# Reading a nanobody interface on an FHA domain

The nanobody covered a largely hydrophobic surface of strands and adjoining loops on an FHA domain-containing protein from Bacteroidales.

Target sequence: MKLLKIGSSSSSNIVLNSEFVSSHHAEILLLDSGEIILEDKNSTNGTFVGGKKITPNKEVTLNSAAF

Starting nanobody (VHH): QVQLQESGGGTVQPGGSLKLSCSAAPEDGFIIFAVGWFRQAPGQEREFVAGIDLFSGSTYYADSVKGRFTISRDNAMNAVYLQMNSVKAEDTAVYYCAAAVIFLGPPTARGYDYWGQGTQVTVSS

Folding the sequences together gives this model.
Amino acid sequence: MKLLKIGSSSSSNIVLNSEFVSSHHAEILLLDSGEIILEDKNSTNGTFVGGKKITPNKEVTLNSAAF
Amino acid sequence: QVQLQESGGGTVQPGGSLKLSCSAAPEDGFIIFAVGWFRQAPGQEREFVAGIDLFSGSTYYADSVKGRFTISRDNAMNAVYLQMNSVKAEDTAVYYCAAAVIFLGPPTARGYDYWGQGTQVTVSS
């Protein structure tokens, strides 16, 4: 199980240099199963997957096999 | 926006091998979490070929290519490859890479799927 912090903060695991990205924007939890869970951390501008804003502070499973 | 560019297409004999590349240039605010290869032959619908999850490394294949094609990525995660082995005439198609993204910010261009322009693969004797 691995946690990846996403944001504009230099302390993030994935650092994005954009004025629209919050310092602690989102997190990805990589499970030992290979399952990927995304959570928006109540970011200023939101987190979007497939054109849809995900609910802040709610875990969302990402499924790349749905290609 | 995410810019995708395929390369490596060409003509190959049946039973031969070819390696396709997909390079990605996401703008800030976009994270690519998966890349897929699709193909379209004339008069056919676009079909899934192979996919890779960029966080877990998990790979997925259409039954028609399983055991013959391998999807992979480099360690820098700047490119995704499709190694095509034991190619057949039915593999002749335009091959597209596509990216699935997490977008961090207000929507500027909607795109669940970002697509390259395609690279032709022709299997001929």

The target's strands offered side chains such as Leu4, Ile6, Leu16, Ile28 and Ile36, while its loops contributed Ser18, Phe20, the stretch from Asn45 to Gly50, and a tail ending in Phe67. Numbering runs sequentially along each chain, without an antibody scheme.

All structures here were computed, and the binding outcomes were predictions drawn from them, not measurements. Each mutant was built on the best nanobody so far, called the template, and compared with it.

## 1. D28F

The D28F mutant was predicted to bind far less avidly than the template. In CDR1, Asp28 had rested against target Ser18. The phenylalanine found no stable partner, and the nanobody adopted a different pose. A bulky ring may have fitted poorly beside this polar loop.

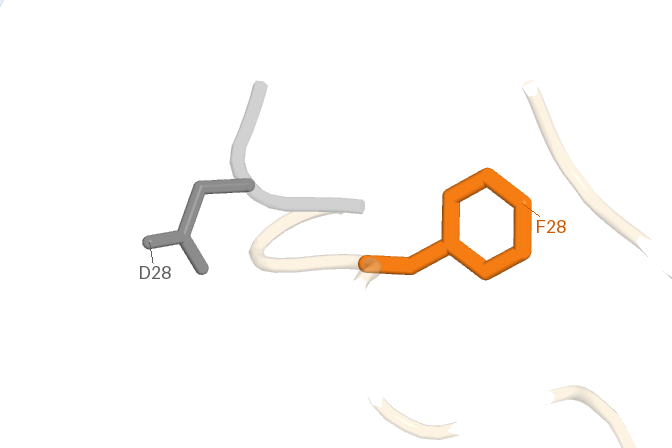
D28F, with the old binder laid onto the new pose, the old side chain gray and the new one orange; target residues, blue in close-ups, are too distant to appear here. In every panel, a dashed line is a polar contact in that particular model; the text goes by what most predictions agree on, which may be fewer bonds.

## 2. P106Q

With P106Q, the modeled complex seemed about as tightly bound, and the template stayed. Pro106, in CDR3, had lain against target Phe20 and Asn45, whereas glutamine kept only Phe20. The proline ring was apparently dispensable.

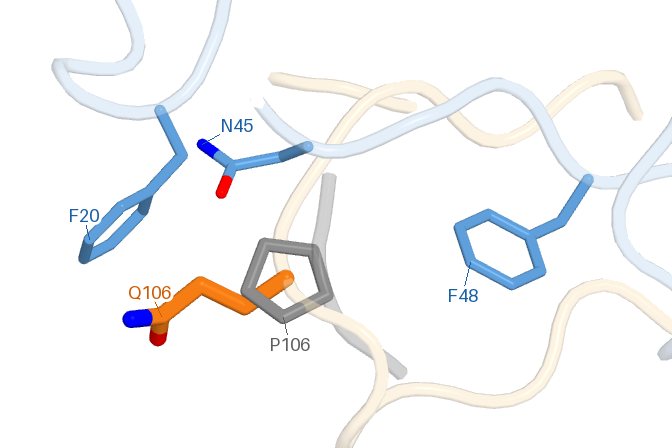
P106Q with target Phe20, Asn45 and Phe48.

## 3. L104R

Our calculations indicated that L104R strongly disfavored complex formation, so it was dropped. Leu104 of CDR3 had nestled among target Leu16, His25 and Thr47. The arginine mutant could not be placed reliably, leaving its contacts uncertain. Burying a long, charged side chain in a site suited to leucine was probably costly.

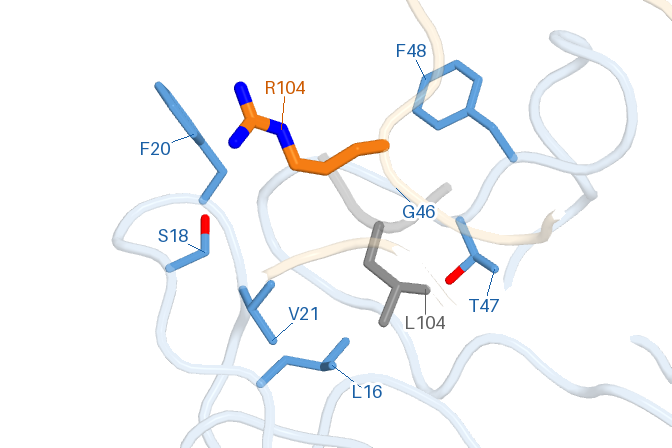
L104R with target residues including Leu16, Phe20, Val21 and Thr47.

## 4. Y112D

The predicted effect of Y112D on affinity was beneficial, and this mutant became the template. Tyr112, in CDR3, had leaned on target Gly50, while aspartate only grazed Gly50 and Gly51. Binder Phe33 gained target Val49, and binder Phe48 lost target Phe67. These small shifts did not clearly explain the gain.

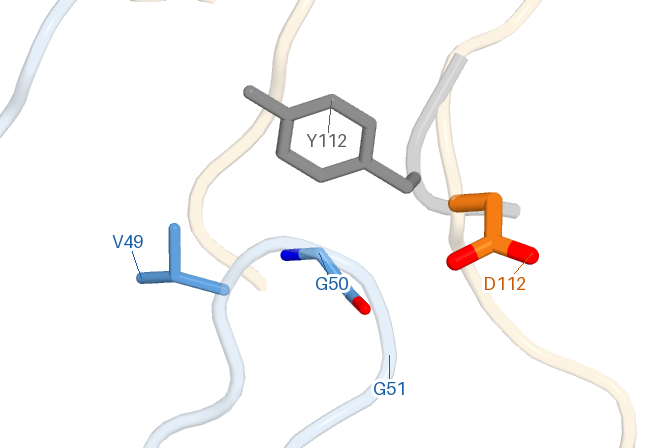
Y112D with target Val49, Gly50 and Gly51.

## 5. S56N, A100R and P106G

Computed against the template, S56N, A100R and P106G together were positive for binding, and all were carried forward. In CDR2, Ser56 had simply touched target Gly34; asparagine hydrogen-bonded to that backbone and reached target Ile36. In CDR3, Arg100 kept alanine's contact with target Phe67 and added hydrogen bonds to the backbone of Asn63 and Ala66. Gly106 largely gave up target Phe20.

Asparagine and arginine can both donate hydrogen bonds to exposed carbonyls. That plausibly helped, although no single mutation could be credited.

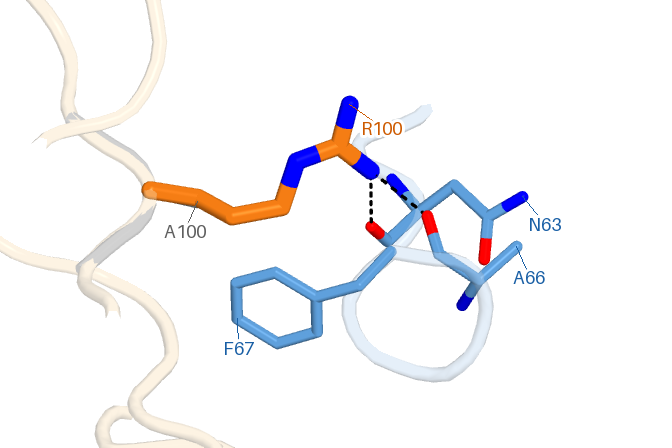
A100R with target Asn63, Ala66 and Phe67.

## 6. D28T, G36V and F103I

The mutant carrying D28T, G36V and F103I fell far short of the template in predicted binding and was set aside. Asp28 had by now been hydrogen-bonding to the backbone of target Asn17 and Ser18; threonine merely touched Asn17. Ile103 kept the backbone bond to target Phe48 but lost the packing against it. Val36 pressed on target Phe67, which binder Ala34 and Phe38 no longer reached, so it may have displaced that ring.

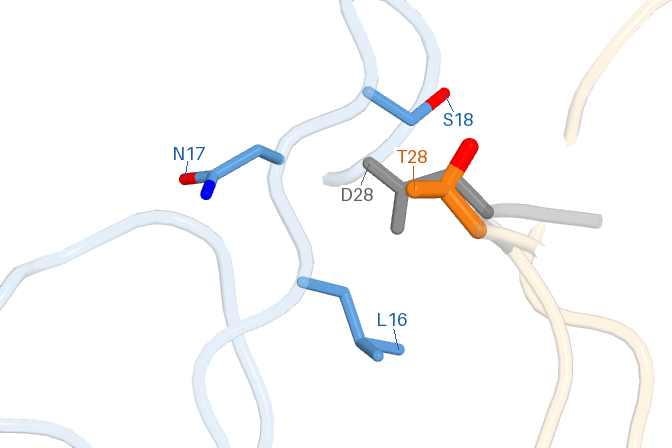
D28T with target Leu16, Asn17 and Ser18.

## 7. A98F, R100I and P107I

The A98F, R100I and P107I mutant was expected to bind much less avidly than the template, which was retained. Phe98 and Ile100 still met target Phe67, but isoleucine could not replace arginine's hydrogen bonds to target Asn63 and Ala66. Ile107 lost proline's contact with target Phe20. Extra hydrophobic bulk apparently did not make up for these losses.

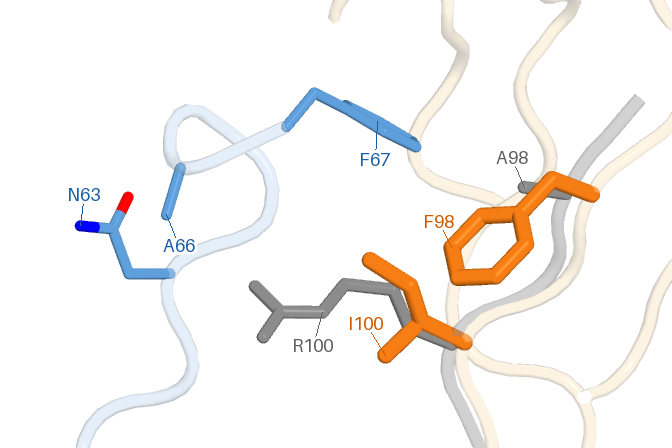
R100I and A98F with target Asn63, Ala66 and Phe67.

## 8. F103Q, R110N and D112Y

With F103Q, R110N and D112Y in CDR3, the modeled complex seemed more tightly bound, and this mutant became the template. Gln103 gave up packing against target Phe48 but preserved the backbone bond to it. Arg110 had only skimmed the target, whereas Asn110 paired its backbone with those of target Gly51 and Lys52. The restored Tyr112 lay against target Gly50 and Gly51, and binder Ile102 gained target Val49.

Better backbone pairing was a plausible cause, though binder Gly111 lost its own bond to Gly51. Since removing Tyr112 had earlier been favorable, its return could not be assumed to have helped.

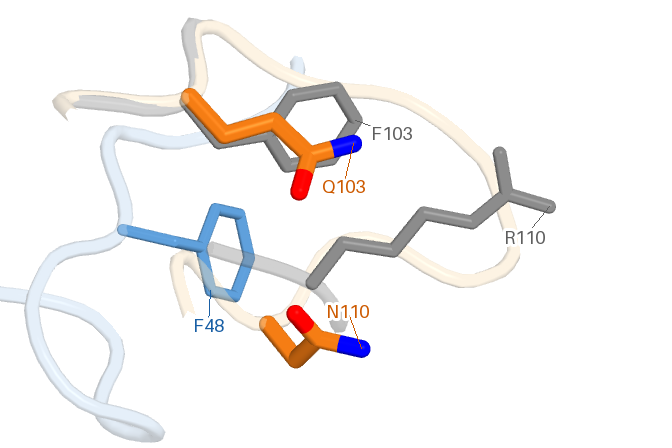
F103Q and R110N with target Phe48.

## 9. D28I

Our calculations indicated that D28I was roughly neutral toward complex formation, so Asp28 stayed. Isoleucine lost the hydrogen bonds to target Asn17 and Ser18 but still packed against Leu16 and Ser18. Those bonds were therefore probably replaceable, with nonpolar contact perhaps compensating.

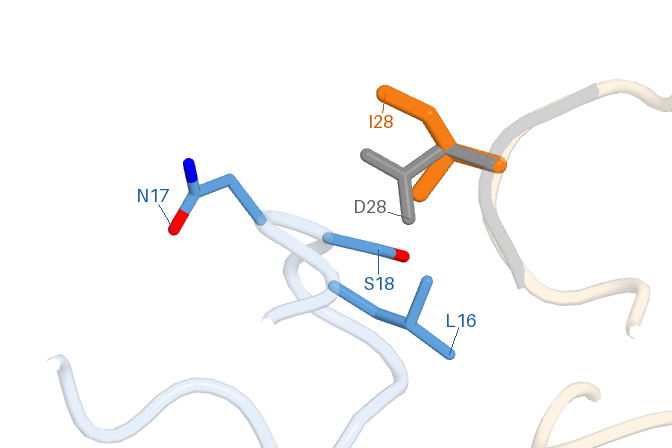
D28I with target Leu16, Asn17 and Ser18.

## 10. I31L, L104N and G106S

The expected effect of I31L, L104N and G106S on affinity was severely detrimental, and none was kept. In CDR1, Ile31 had sat on target Ile6, Ile14 and Leu16; leucine landed instead on Ile36 and Leu62. Asn104 had no lasting contact, and Ser106 ended up near target Lys2, indicating a shifted pose. As with arginine, a polar residue at 104 may have removed a hydrophobic anchor.

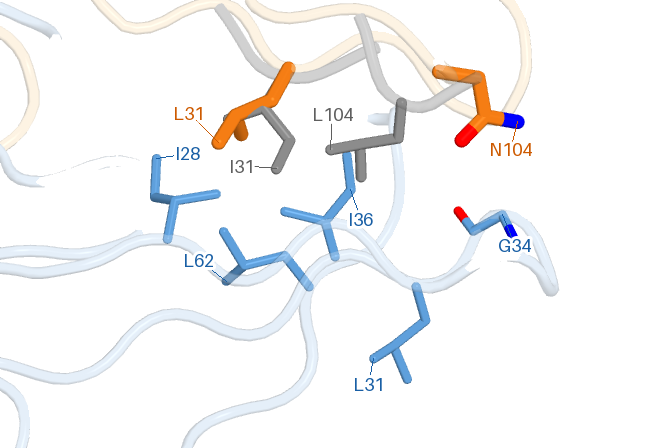
L104N and I31L, with the old binder laid onto the new pose, beside target residues including Ile28, Ile36 and Leu62.

## 11. I31R, F33Y and G111R

Computed against the template, I31R, F33Y and G111R were strongly negative for binding and were discarded. Arg31 left the hydrophobic cluster, only brushing target Ile14. Tyr33 kept target Leu62 but lost Val49, and Arg111 lost glycine's backbone bond to target Gly50. A charge facing aliphatic side chains was one likely penalty, and disturbed backbone pairing another.

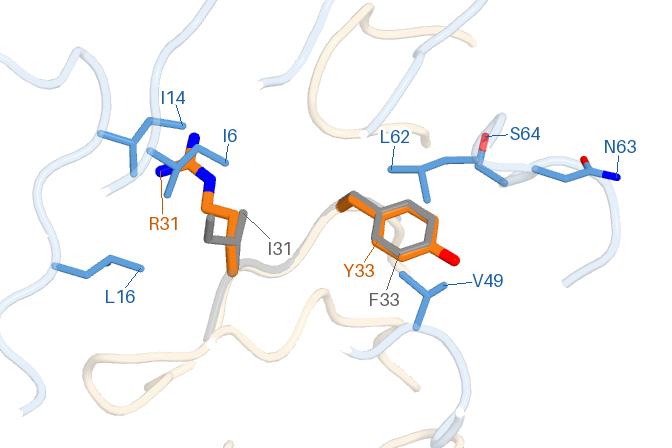
F33Y and I31R with target residues including Ile6, Ile14, Leu16, Val49 and Leu62.

## 12. F55S, R100N and G106D

With F55S, R100N and G106D, the nanobody greatly underperformed the template in the predictions, so the template stood. Phe55 of CDR2 had spanned target Leu4, Ile28, Leu30 and Ile36, whereas serine reached only Ile36. Asn100 lost the hydrogen bonds to the target's tail and scarcely met Phe67. Asp106 gained contact with target Phe20, which seemed poor compensation for shortening the other side chains.

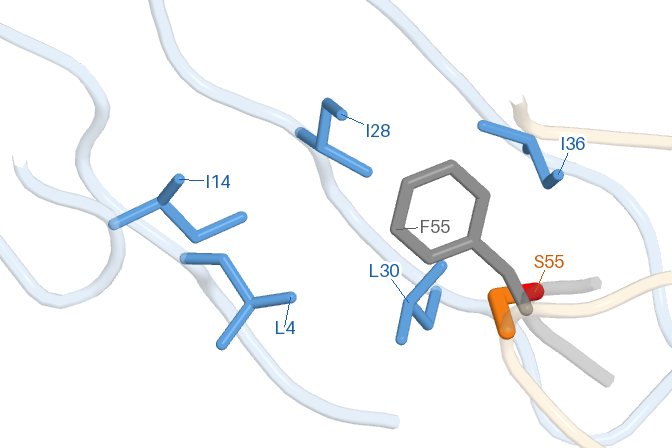
F55S with target Leu4, Ile14, Ile28, Leu30 and Ile36.

## 13. Y60D, R100S and G105R

The Y60D, R100S and G105R mutant was predicted to bind far less avidly than the template and was not pursued. Asp60, in CDR2, lost tyrosine's contact with target Ala65, and Ser100 lost arginine's bonds to target Asn63 and Ala66. Both changes likely loosened the hold on the tail. Arg105 lay against target Phe20 but forfeited glycine's backbone bond to Gly46.

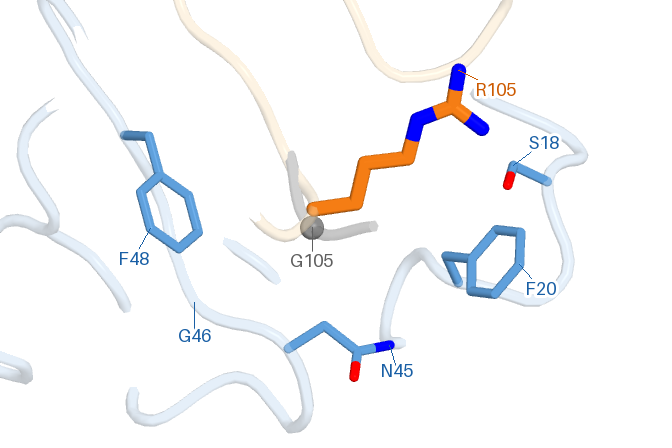
G105R with target residues including Phe20, Asn45 and Gly46.

## 14. D28M, I31L and G111Y

With D28M, I31L and G111Y, the modeled complex seemed much more loosely bound, and the template was unchanged. Met28 touched target Leu16 and Asn17 without hydrogen bonding, while Leu31 retained isoleucine's partners. Tyr111 lost the backbone bond to target Gly50 and made no consistent contact. Because D28I had been tolerated and Leu31 stayed in place, G111Y was the likeliest cause, though it was not tested alone.

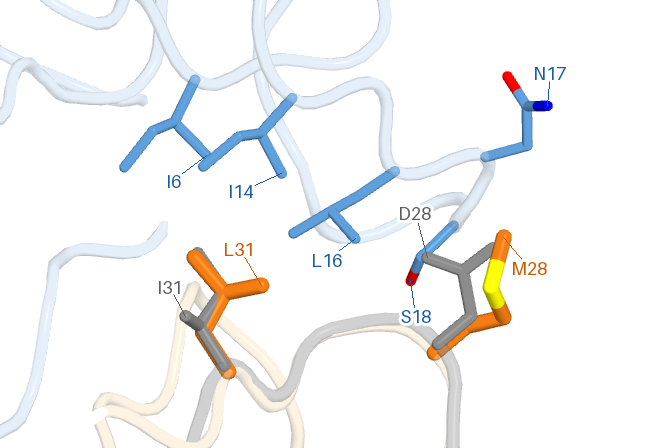
D28M and I31L with target Ile6, Ile14, Leu16, Asn17 and Ser18.

## 15. G29D

Our calculations indicated that G29D disfavored complex formation, so Gly29 was kept. Both residues made only glancing contact with target Leu16, Ser18 and Val21. However, neighboring binder Asp28 lost its hydrogen bonds and its contact with Leu16. Since those bonds were replaceable, the cost may have come from reshaping CDR1, through lost glycine flexibility or repulsion between adjacent aspartates.

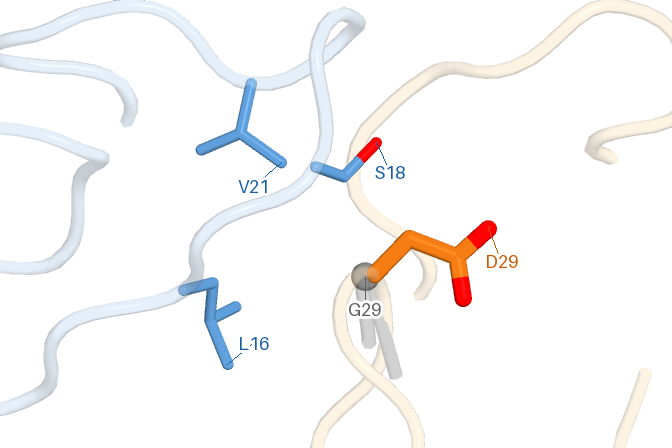
G29D with target Leu16, Ser18 and Val21.

## 16. F33M, A34G and G111R

The predicted effect of F33M, A34G and G111R on affinity was highly detrimental, and the mutant was dropped. Met33 held target Leu62 but not Val49. Without alanine's methyl group, Gly34 lost target Ser64 and most of its contact with Phe67. Arg111 again lacked the bond to target Gly50, suggesting that a large side chain here hindered backbone pairing.

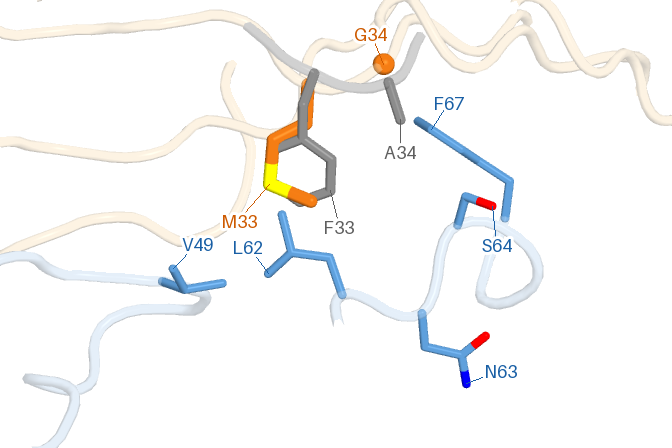
F33M and A34G with target residues including Val49, Leu62, Ser64 and Phe67.

## 17. D28A, F30Q and N56S

Computed against the template, D28A, F30Q and N56S were negative for binding and were not adopted. Ala28 kept only faint contact with target Asn17 and Ser18, and Ser56 touched target Gly34 without asparagine's hydrogen bond. Position 30 remained marginal to target Leu16. The decline may have reflected polar contacts lost with no packing in their place.

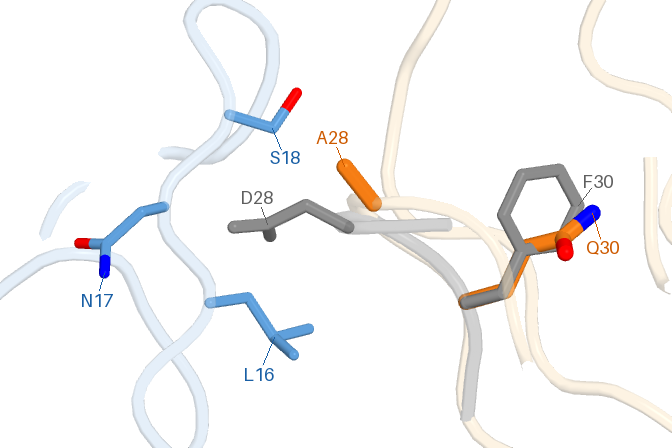
D28A and F30Q with target Leu16, Asn17 and Ser18.

## 18. G29L, F55L and N110I

The nanobody with G29L, F55L and N110I was modeled to perform far below the template, which again stood. Leu29 reached target Phe20, but binder Asp28 lost part of its grip. Leu55 kept target Ile28 and Ile36 while losing Leu4 and Leu30, suggesting that this patch needed size as well as hydrophobicity. Ile110 retained the backbone bond to target Gly51 but not to Lys52.

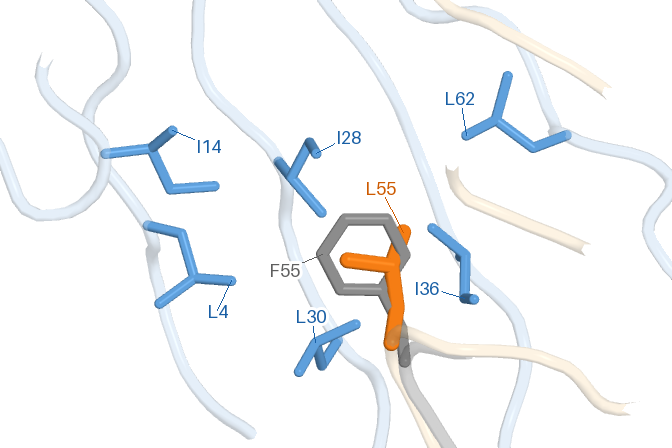
F55L with target residues including Leu4, Ile28, Leu30 and Ile36.

## 19. Y60H, G105A and G106Y

The Y60H, G105A and G106Y mutant was expected to bind much less avidly than the template and was set aside. His60 preserved the contact with target Ala65, and Tyr106 gained packing against target Phe20 and Asn45. Ala105, however, lost the backbone bond to target Gly46, as Arg105 had. The loop may have needed a conformation most accessible to glycine.

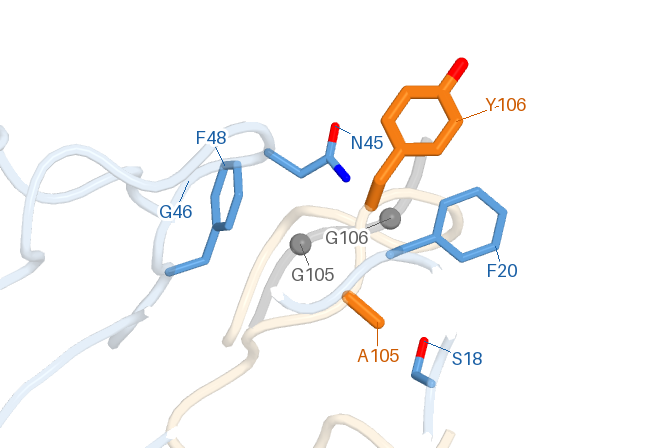
G105A and G106Y with target residues including Phe20, Asn45 and Gly46.

## The best design and what the predictions favored

Mutant 8 was the best design overall: QVQLQESGGGTVQPGGSLKLSCSAAPEDGFIIFAVGWFRQAPGQEREFVAGIDLFNGSTYYADSVKGRFTISRDNAMNAVYLQMNSVKAEDTAVYYCAARVIQLGGPTANGYDYWGQGTQVTVSS

It differed from the start by S56N, A100R, F103Q, P106G and R110N. It was predicted to bind far better, with a confidently modeled interface.

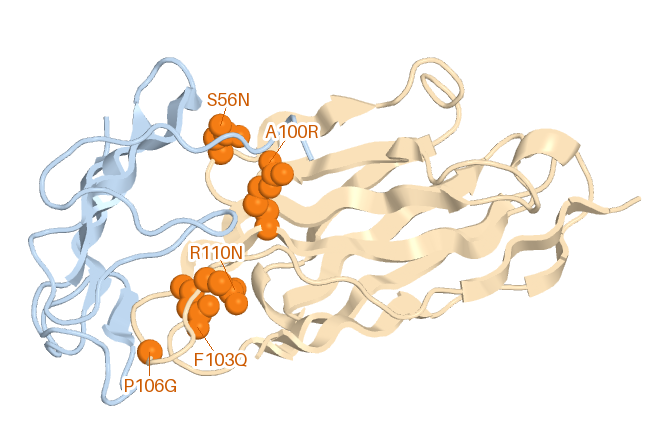
The whole final complex, with the target pale blue, the binder pale orange and side chains that differ from the start as orange spheres.

The predictions favored hydrophobic side chains against the target's strands: binder Leu104 at target Leu16, His25 and Thr47, Ile31 at Ile6, Ile14 and Leu16, and a large ring at 55 over Leu4, Ile28, Leu30 and Ile36. Binder Phe33 and Ile102 covered target Val49 and Leu62, while Ala34, Phe38 and Ala98 surrounded target Phe67.

They also favored hydrogen bonds to exposed target backbone. Binder Arg100 reached target Asn63 and Ala66, and binder Asn56 reached target Gly34. The CDR3 backbone paired with the target from Gly46 to Lys52 through positions 103, 105, 110 and 111, with glycine apparently preferred at 105 and 111. Position 28 accepted aspartate or isoleucine, and 106 tolerated glutamine in place of proline.

The clearest things to avoid, because they were tested alone, were arginine at 104, phenylalanine at 28 and aspartate at 29. With less certainty, the combined mutants also argued against a charge at 31, a smaller residue at 55 or 100, and any replacement of Gly105 or Gly111.